Designing a nanobody against an Apibacter DUF1508 protein

This site posed a problem of mixed chemistry. On the target, a DUF1508 domain-containing protein from Apibacter, acidic side chains lay among aromatic rings, arginines and exposed loop backbone, and a nanobody had to accommodate them all. Every structure and binding outcome here came from computer models of the complex, not from measurement.

Target sequence: MIYPRNNKKFYFEIDKNEDNLFYFQLKDEEGNIYLERGAYTYKTNCKHGIKSVIRNSKNRERFIIKQASNKKWTCSLTAGNGRAIAFTPYFKTKFRIEKFVEDLPRKVHLAKFSDKTKRIPQWTINN

Starting nanobody: DVQLQASGGGSVQAGGSLRLSCVASQNVLPFFSIGWYRQVPGSQRERVALIADGIITYAGSVEGRFTISRDNAKNSIYLQMNNLKPEDSAVYYCRAQRARGYWGQGTQVTVSS

Structure prediction before any mutation:
Amino acid sequence: MIYPRNNKKFYFEIDKNEDNLFYFQLKDEEGNIYLERGAYTYKTNCKHGIKSVIRNSKNRERFIIKQASNKKWTCSLTAGNGRAIAFTPYFKTKFRIEKFVEDLPRKVHLAKFSDKTKRIPQWTINN
Amino acid sequence: DVQLQASGGGSVQAGGSLRLSCVASQNVLPFFSIGWYRQVPGSQRERVALIADGIITYAGSVEGRFTISRDNAKNSIYLQMNNLKPEDSAVYYCRAQRARGYWGQGTQVTVSS
């Protein structure tokens, strides 16, 4: 049994995929993924996507839980116009996705930002 | 997670046309970047067309001849290929991607001189 961690850090990470397109993921320090969306041609649209997640996650009605065709469960977060703006991982049961989603607004609220696409030149990494 | 089925390949004379189709197993295409790639044996896959967040791009070698499109109601993407050249012969793959990508099975296109 693991006891609650009051100071666990969460962050929105922007990175590029293998096709050089931008995406974001809401993560913790252990690399667990809570929400993601992409891909985007431009980083500014990716950043706008993150802002949309922050705004819409305050409304519980915008979390839409669905069973996928593989019998697993997932959740989409939607904007006011109904467009999906982020997705959770898949879970075996509805109960697990419901519990997972229940805490998402708190994680979004606590999250900081990390932009992995701002690479430091090799000569500056060695301090 | 996402299964993609590509079809519409075949043999055609140079100057001819083909239309490729790709159907996704789930109604998620609006939430992914969608592309067409091609590969000749022994080479890297080349991206020939992409729709990403509403922005369409093409490889220079196919621009003006190929058109990518999407039909969200049919959960499908298409590649219209006009004025085909022998150099366009390849296995064509559709791809849906965000952090990770998912590939369709390839469909062979063969263009004869």
């Amino acid at each position: 049994m693991i006891y609650p961690r009051n100071n666990k850090k969460f962050y929105f990470e922007i990175d590029k995929n293998e096709d050089n397109l931008f995406y974001f993921q809401l993560k913790d320090e252990e690399g667990n993924i809570y929400l993601e969306r992409g891909a985007y041609t431009y980083k500014t649209n990716c950043k706008h996507g993150i802002k949309s997640v922050i705004r819409n996650s305050k409304n519980r009605e915008r979390f839409i839980i669905k069973q996928a065709s593989n019998k697993k469960w997932t959740c989409s977060l939607t904007a006011g116009n109904g467009r999906a703006i982020a997705f959770t991982p898949y879970f075996k049961t509805k109960f697990r996705i419901e519990k997972f989603v229940e805490d998402l607004p708190r994680k979004v609220h606590l999250a900081k930002f990390s932009d992995k696409t701002k690479r430091i030149p090799q000569w500056t990494i060695n301090n | 997670d996402v299964q993609l089925q590509a079809s519409g390949g075949g043999s055609v004379q140079a100057g001819g046309s083909l239309r490729l189709s790709c159907v996704a197993s789930q109604n998620v295409l609006p939430f992914f970047s969608i592309g067409w790639y091609r590969q000749v044996p022994g080479s890297q896959r080349e991206r020939v067309a992409l729709i990403a967040d509403g922005i369409i791009t093409y490889a220079g070698s196919v621009e003006g001849r190929f058109t990518i499109s999407r039909d969200n109601a049919k959960n499908s993407i298409y590649l219209q290929m006009n004025n085909l050249k022998p150099e366009d012969s390849a296995v064509y793959y559709c791809r849906a991607q965000r952090a990770r990508g998912y590939w369709g099975q390839g469909t062979q296109v063969t263009v004869s001189s």

Numbering runs sequentially along each chain, not by an antibody scheme. Substituted residues always belong to the binder, and their contact partners to the target. Each variant was built on and compared with the reference, the best design up to that point.

The first variant had aspartate in place of Gln97, leucine in place of Arg98 and glycine in place of Arg100, all in CDR3. Gln97 had hydrogen-bonded to target Asn17 and Asp19, Arg98 had formed a salt bridge with Glu36, and Arg100 had no steady partner. Following these substitutions, predicted binding was reduced. Leu98 made packing contacts but no salt bridge, and Asp97 sat near Glu18 and Asp19, so poorer charge matching was a likely cause.

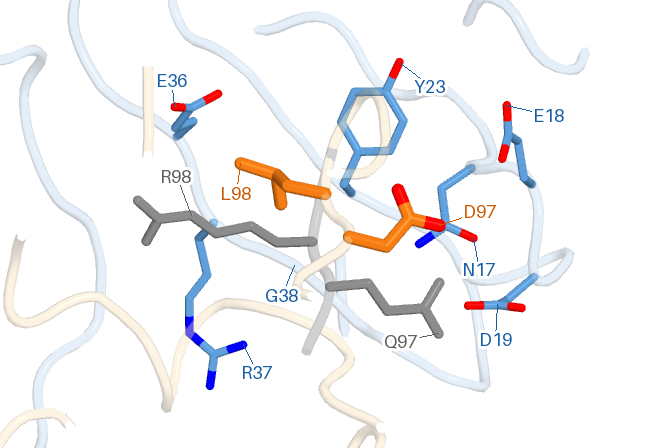
Leu98 and Asp97 near target Glu18, Asp19 and Glu36, with old side chains gray, new ones orange and target residues blue. Here and below, any dashes link polar atoms that lie close in one sampled model; the text goes by what most predictions agree on, which may be fewer bonds.

Next, CDR1 received arginine in place of Pro30, which had grazed target Arg37, and alanine in place of Ser33, which had hydrogen-bonded to the Ala39 backbone. The predicted outcome was an improvement, and this became the reference. Ala33 still rested on Ala39, binder Ala52 gained contact with Tyr40, and Arg30 lay near the like-charged Lys66. Closer nonpolar packing may have outweighed the lost hydrogen bond.

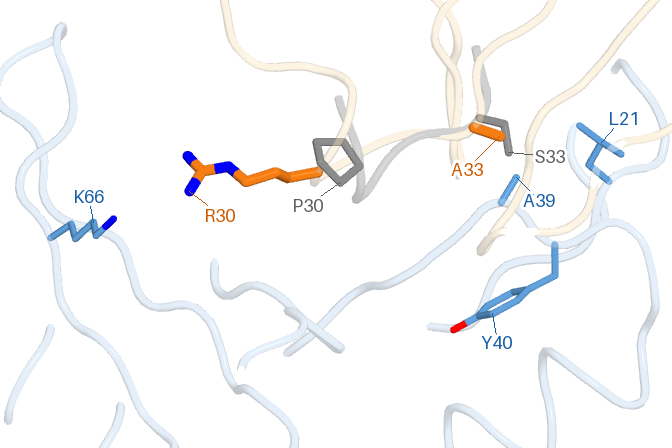
Ala33 and Arg30 with target Ala39, Tyr40 and Lys66.

In CDR2 came serine in place of Asp53 and methionine in place of Ile55. Asp53 had paired with target Arg37 and Arg83, and Ile55 had leaned on Tyr42. What this did, basically, was cut predicted binding sharply. Met55 kept its contact and Ser53 hydrogen-bonded to the Ala39 backbone, probably a poor exchange for the salt bridges.

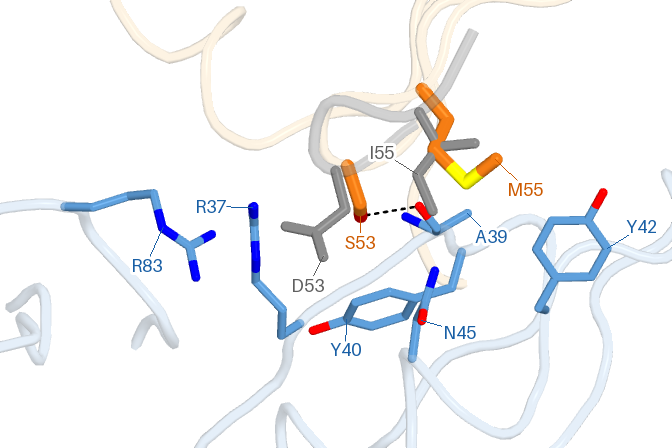
Ser53 and Met55 with target Arg37, Tyr42 and Arg83.

Another variant put serine in place of Arg30, Ala33 and Gly101. Arg30 had been near target Lys66, Ala33 against Ala39, and Gly101 without a steady partner. In brief, the prediction was far worse. Ser33 regained its hydrogen bond, Ser30 touched nothing steadily and Ser101 brushed Glu18. These contacts did not explain so large a drop.

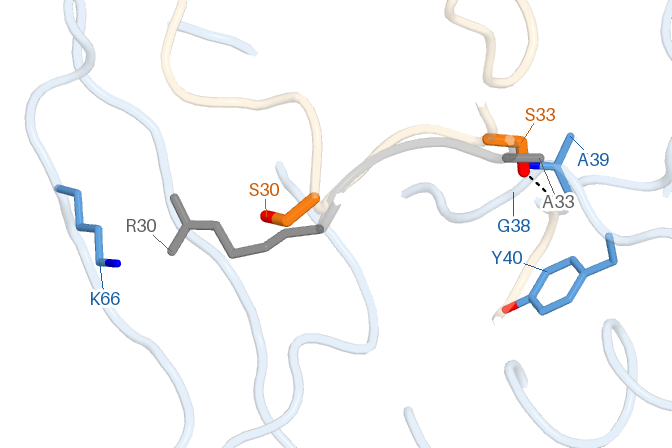
Ser33 and Ser30 with target Ala39 and Lys66.

Aspartate in place of Phe31, which had packed against target Phe87, accompanied asparagine in place of Arg98, the partner of Glu36. Following this pair, modelled binding was reduced. Asn98 kept the backbone hydrogen bond to Asn17 but lost the salt bridge, while Asp31 set a charge against an aromatic ring. Either could have been costly.

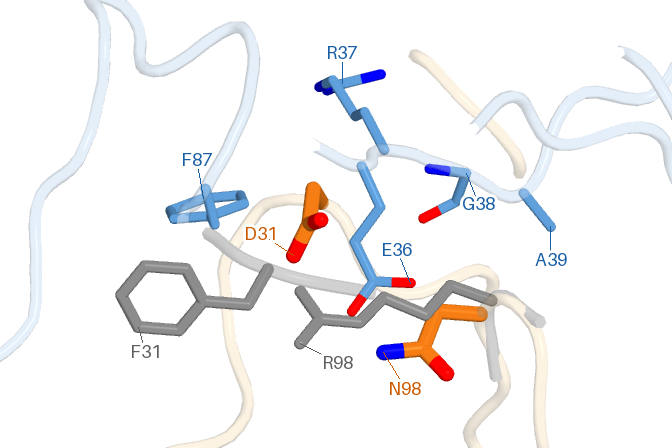
Asn98 and Asp31 with target Glu36 and Phe87.

The binder then took phenylalanine in place of Thr57, which had no steady contact, and serine in place of Ala99, which had touched target Tyr23. The computed result was a decline. Phe57 found no partner, although Ser99 added hydrogen bonds to Gln25 and Glu36. Such bonds may not have repaid the cost of displacing water.

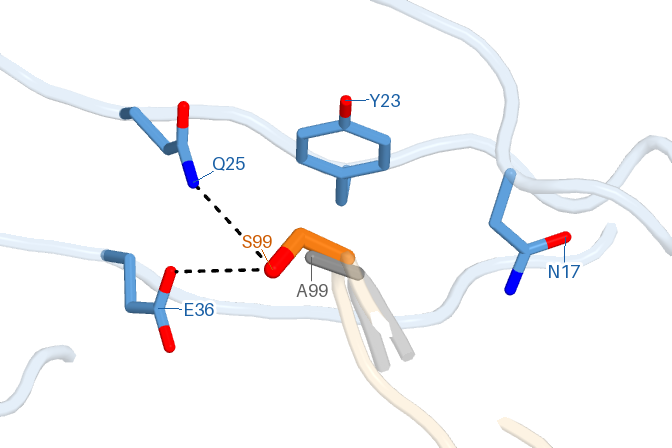
Ser99 with target Tyr23, Gln25 and Glu36.

Lysine in place of Arg30, near target Lys66, came with phenylalanine in place of Arg98, the partner of Glu36. Their effect was to lower predicted binding greatly. Lys30 had no steady contact, and Phe98 lay against Glu36 and Gly38 without a salt bridge, suggesting that packing could not replace charge there.

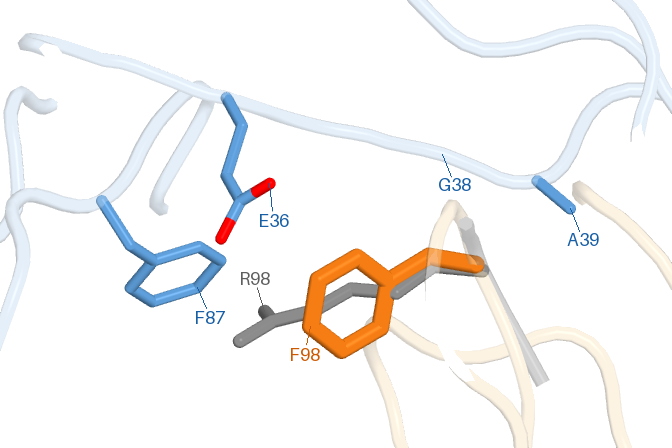
Phe98 with target Glu36 and Gly38.

Leucine in place of Ala52, which had rested on target Tyr40, was combined with glutamate in place of Arg95, which had paired with Glu18. The prediction, summed up, was much worse. No reliable binding arrangement emerged. Crowding at Tyr40 and repulsion from the acidic loop were both plausible.

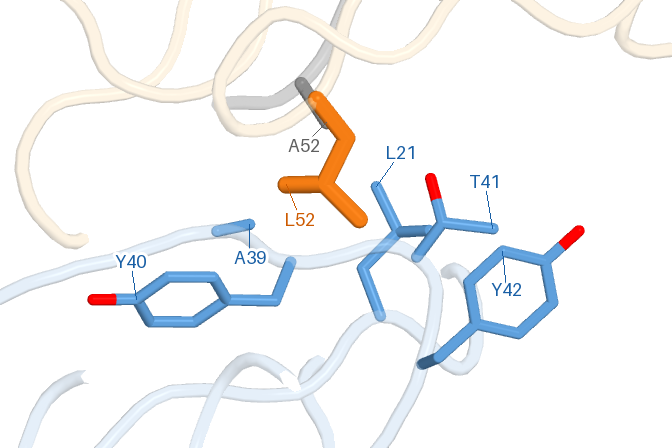
Leu52 near target Tyr40, with the variant laid onto the earlier design's pose.

A CDR1 variant had leucine in place of both Phe31 and Phe32, and glutamate in place of Ala33. These had touched target Phe87, Gly38 (lightly) and Ala39, respectively. Following the substitutions, predicted binding fell steeply. The model could not place the binder with confidence, perhaps because a long, charged side chain did not fit against Ala39.

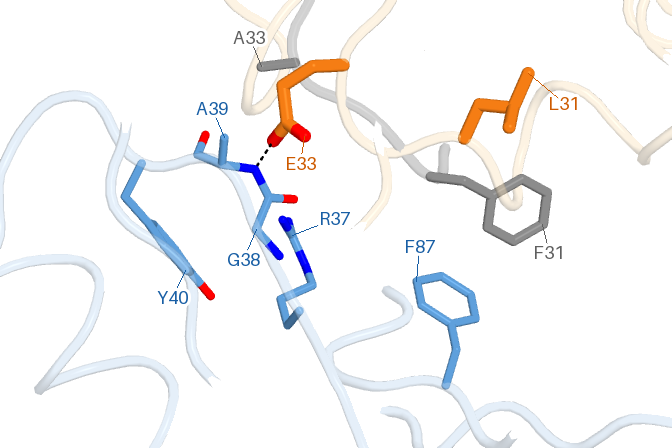
Glu33 and Leu31 with target Ala39 and Phe87.

Asparagine in place of both Phe31 and Ala33 came with valine in place of Ile55, altering the contacts with target Phe87, Ala39 and Tyr42. The predicted outcome was a large decline. Again there was no trustworthy complex, possibly because nonpolar contacts had been made polar or smaller.

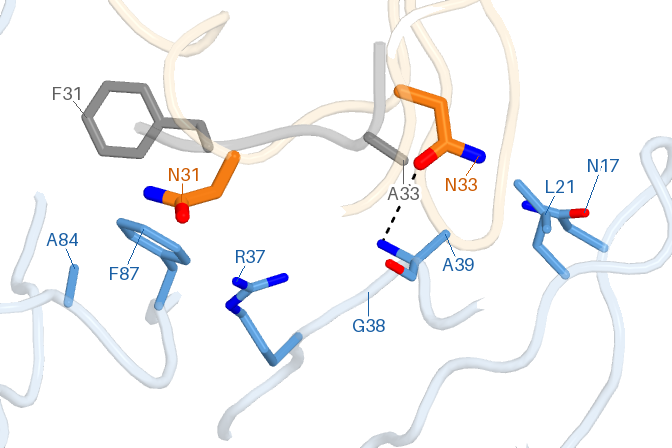
Asn31 and Asn33 with target Phe87 and Ala39.

Tyrosine in place of Ala33, against target Ala39, was tried with leucine in place of Ile55, against Tyr42. What they did was weaken modelled binding severely. The binder's position was uncertain. Every variant with a residue larger than serine at 33 had behaved this way, suggesting limited room, though each carried other substitutions.

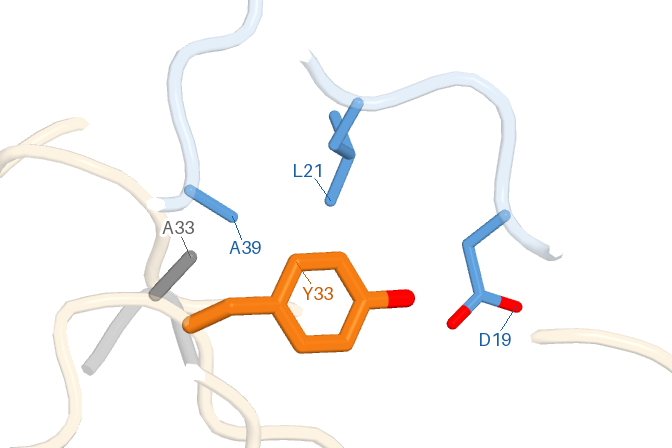
Tyr33 with target Asp19, Leu21 and Ala39.

Phenylalanine then went in place of both Ala52, which had touched target Tyr40, and Gln97, which had contacted Asn17 and Leu21. The short verdict from the model was far worse. Both rings reached Ala39, but the binder shifted, and its Ala33, Leu50 and Asp53 lost packing contacts. The added bulk probably pushed it out of position.

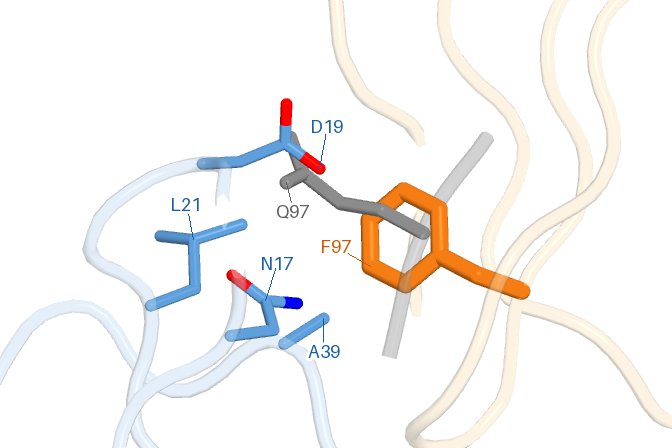
Phe97 with target Asn17, Leu21 and Ala39.

Leucine in place of Gly54, which had no steady partner, came with serine in place of Arg95, the partner of target Glu18. Following these substitutions, predicted binding was essentially unaltered, and the reference stayed. Leu54 reached Arg83, while Ser95 lost contact. Either the salt bridge mattered little or the new packing offset its loss.

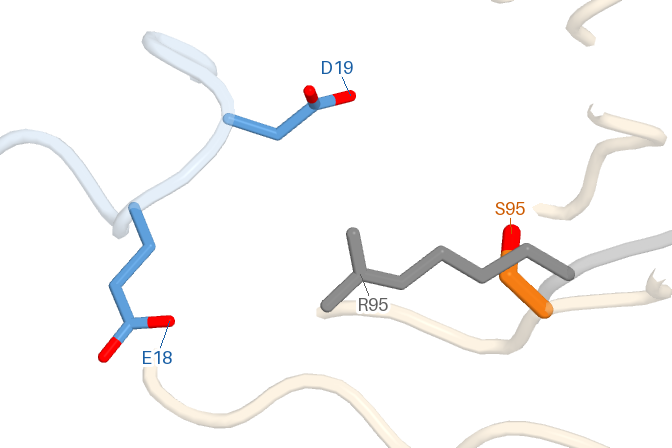
Ser95 with target Glu18 and Asp19.

The binder next received methionine in place of Arg30, near target Lys66, and tyrosine in place of Ala52, against Tyr40. The computed outcome was a steep decline. No dependable pose was found, which again fitted a shortage of space at 52 without isolating it.

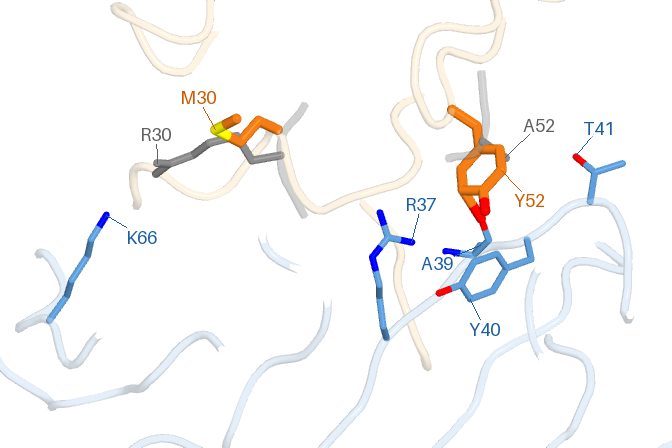
Tyr52 and Met30 with target Tyr40 and Lys66.

Tyrosine in place of Phe32, glycine in place of Asp53 and leucine in place of Gln97 came together. Phe32 had grazed target Gly38, Asp53 had paired with Arg37 and Arg83, and Gln97 had hydrogen-bonded to Asn17. Their net effect was to reduce predicted binding. Tyr32 added nothing, Leu97 touched Asp19, and Gly53 barely reached the target. The lost polar contacts were the likely cost.

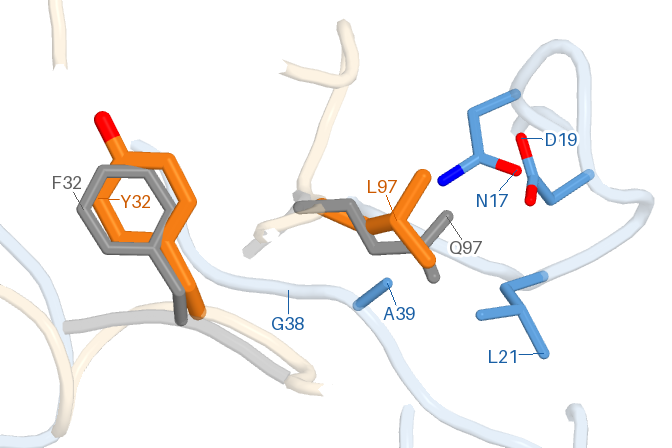
Leu97 and Tyr32 with target Asn17, Asp19 and Gly38.

Leucine in place of Arg95 and lysine in place of Arg98 altered the partners of target Glu18 and Glu36. In a word, the prediction was better, and this became the reference. Leu95 only brushed Asp19, but Lys98 kept its salt bridge and packed against Glu36, while binder Phe31 gained a backbone hydrogen bond with Gly38. The loops may have seated more closely, though neither substitution could be credited alone.

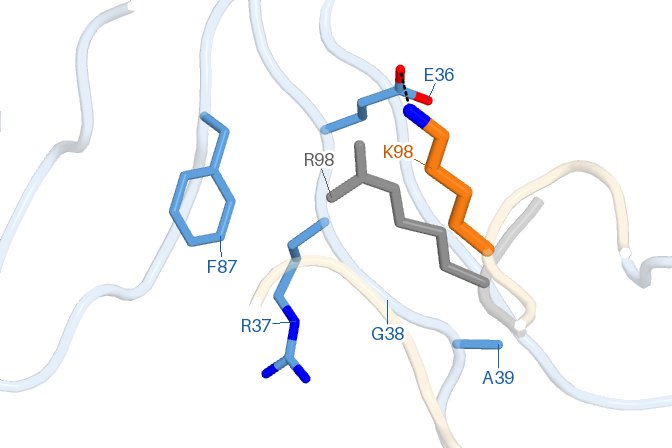
Lys98 with target Glu36 and Gly38.

On this reference came phenylalanine in place of Val28, valine in place of Arg30 and arginine in place of Lys98. Val28 had grazed target Tyr90, Arg30 had packed on Phe87, and Lys98 had paired with Glu36. Following these substitutions, predicted binding was greatly reduced. Phe28 lost contact, Val30 stayed on Phe87, and the binder shifted, with Arg98 leaving Glu36 for Thr88 and Tyr90. Since arginine had served at 98 before, the CDR1 changes probably contributed.

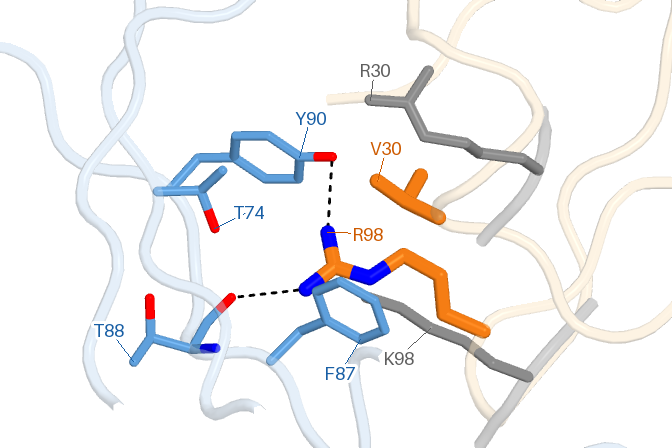
Arg98 and Val30 with target Phe87, Thr88 and Tyr90, the old binder laid onto the new pose.

Valine in place of Phe32, which had grazed target Gly38, was paired with arginine in place of Leu95, which had brushed Asp19. The predicted outcome was a large decline. Val32 packed along Arg37 to Tyr40 and took over the backbone bond with Gly38 from binder Phe31. Arg95 paired with Glu18 and Asp19, while binder Arg47 lost its salt bridge to Asp19. The contacts offered no clear explanation.

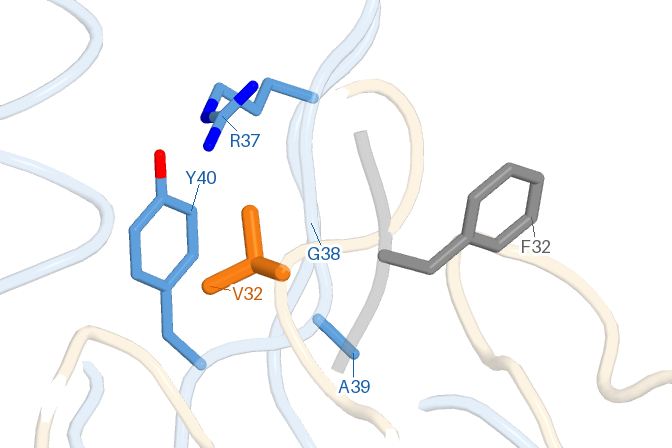
Val32 with target Arg37 to Tyr40, the old binder laid onto the new pose.

Valine in place of Phe32 was also tried with lysine in place of Leu95 and serine in place of Gln97. Besides the light contacts at 32 and 95, this affected a glutamine that had touched target Asn17, Asp19, Leu21 and Ala39. What the combination did was boost predicted binding, making it the reference. Val32 packed as in the preceding variant, Lys95 paired with Glu18 and Asp19, and Ser97 kept only a backbone bond with Ala39. Binder Leu29 and Arg30 gained backbone hydrogen bonds to Arg37. The contrast with the preceding variant lay in Lys95, Ser97 or both, whose smaller size may have let CDR1 settle.

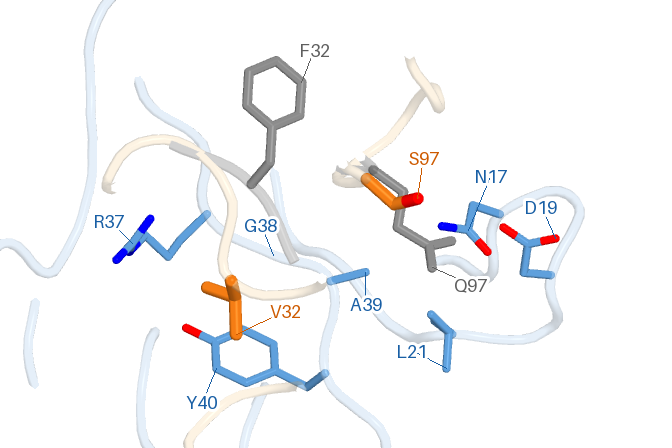
Ser97 and Val32 with target Asp19, Gly38 and Ala39.

That variant was the best overall, with a confidently modelled interface and far better predicted binding than the start.

Final nanobody: DVQLQASGGGSVQAGGSLRLSCVASQNVLRFVAIGWYRQVPGSQRERVALIADGIITYAGSVEGRFTISRDNAKNSIYLQMNNLKPEDSAVYYCKASKARGYWGQGTQVTVSS

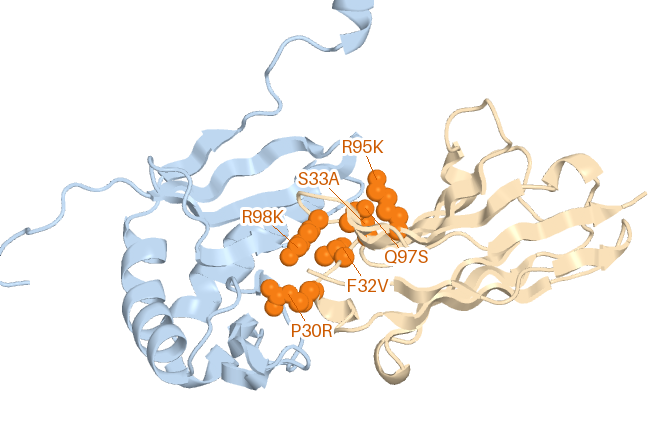
The final complex, with the target pale blue, the binder pale orange and side chains that differ from the start as orange spheres.

The predictions favored a binder lying close along target Arg37 to Tyr40, with backbone hydrogen bonds from positions 29, 30, 32 and 97 and small residues at 33 and 52. Valine at 32 was favored only alongside Lys95 and Ser97. Around this core, they favored a positive charge at 98 for target Glu36, aspartate at 53 for Arg83 and Asn45, and arginine at 30, which finally reached Thr74, Phe87, Thr88 and Tyr90. Nonpolar Leu50, Ile55 and Ala99 covered target Leu21, Tyr42 and Tyr23. Lysine at 95 matched Glu18 and Asp19, although charge there appeared optional. Most of these preferences were inferred from combined substitutions. The models argued against bulk at 33 or 52, acids at 95 or 97, and giving up the charge at 53 or 98.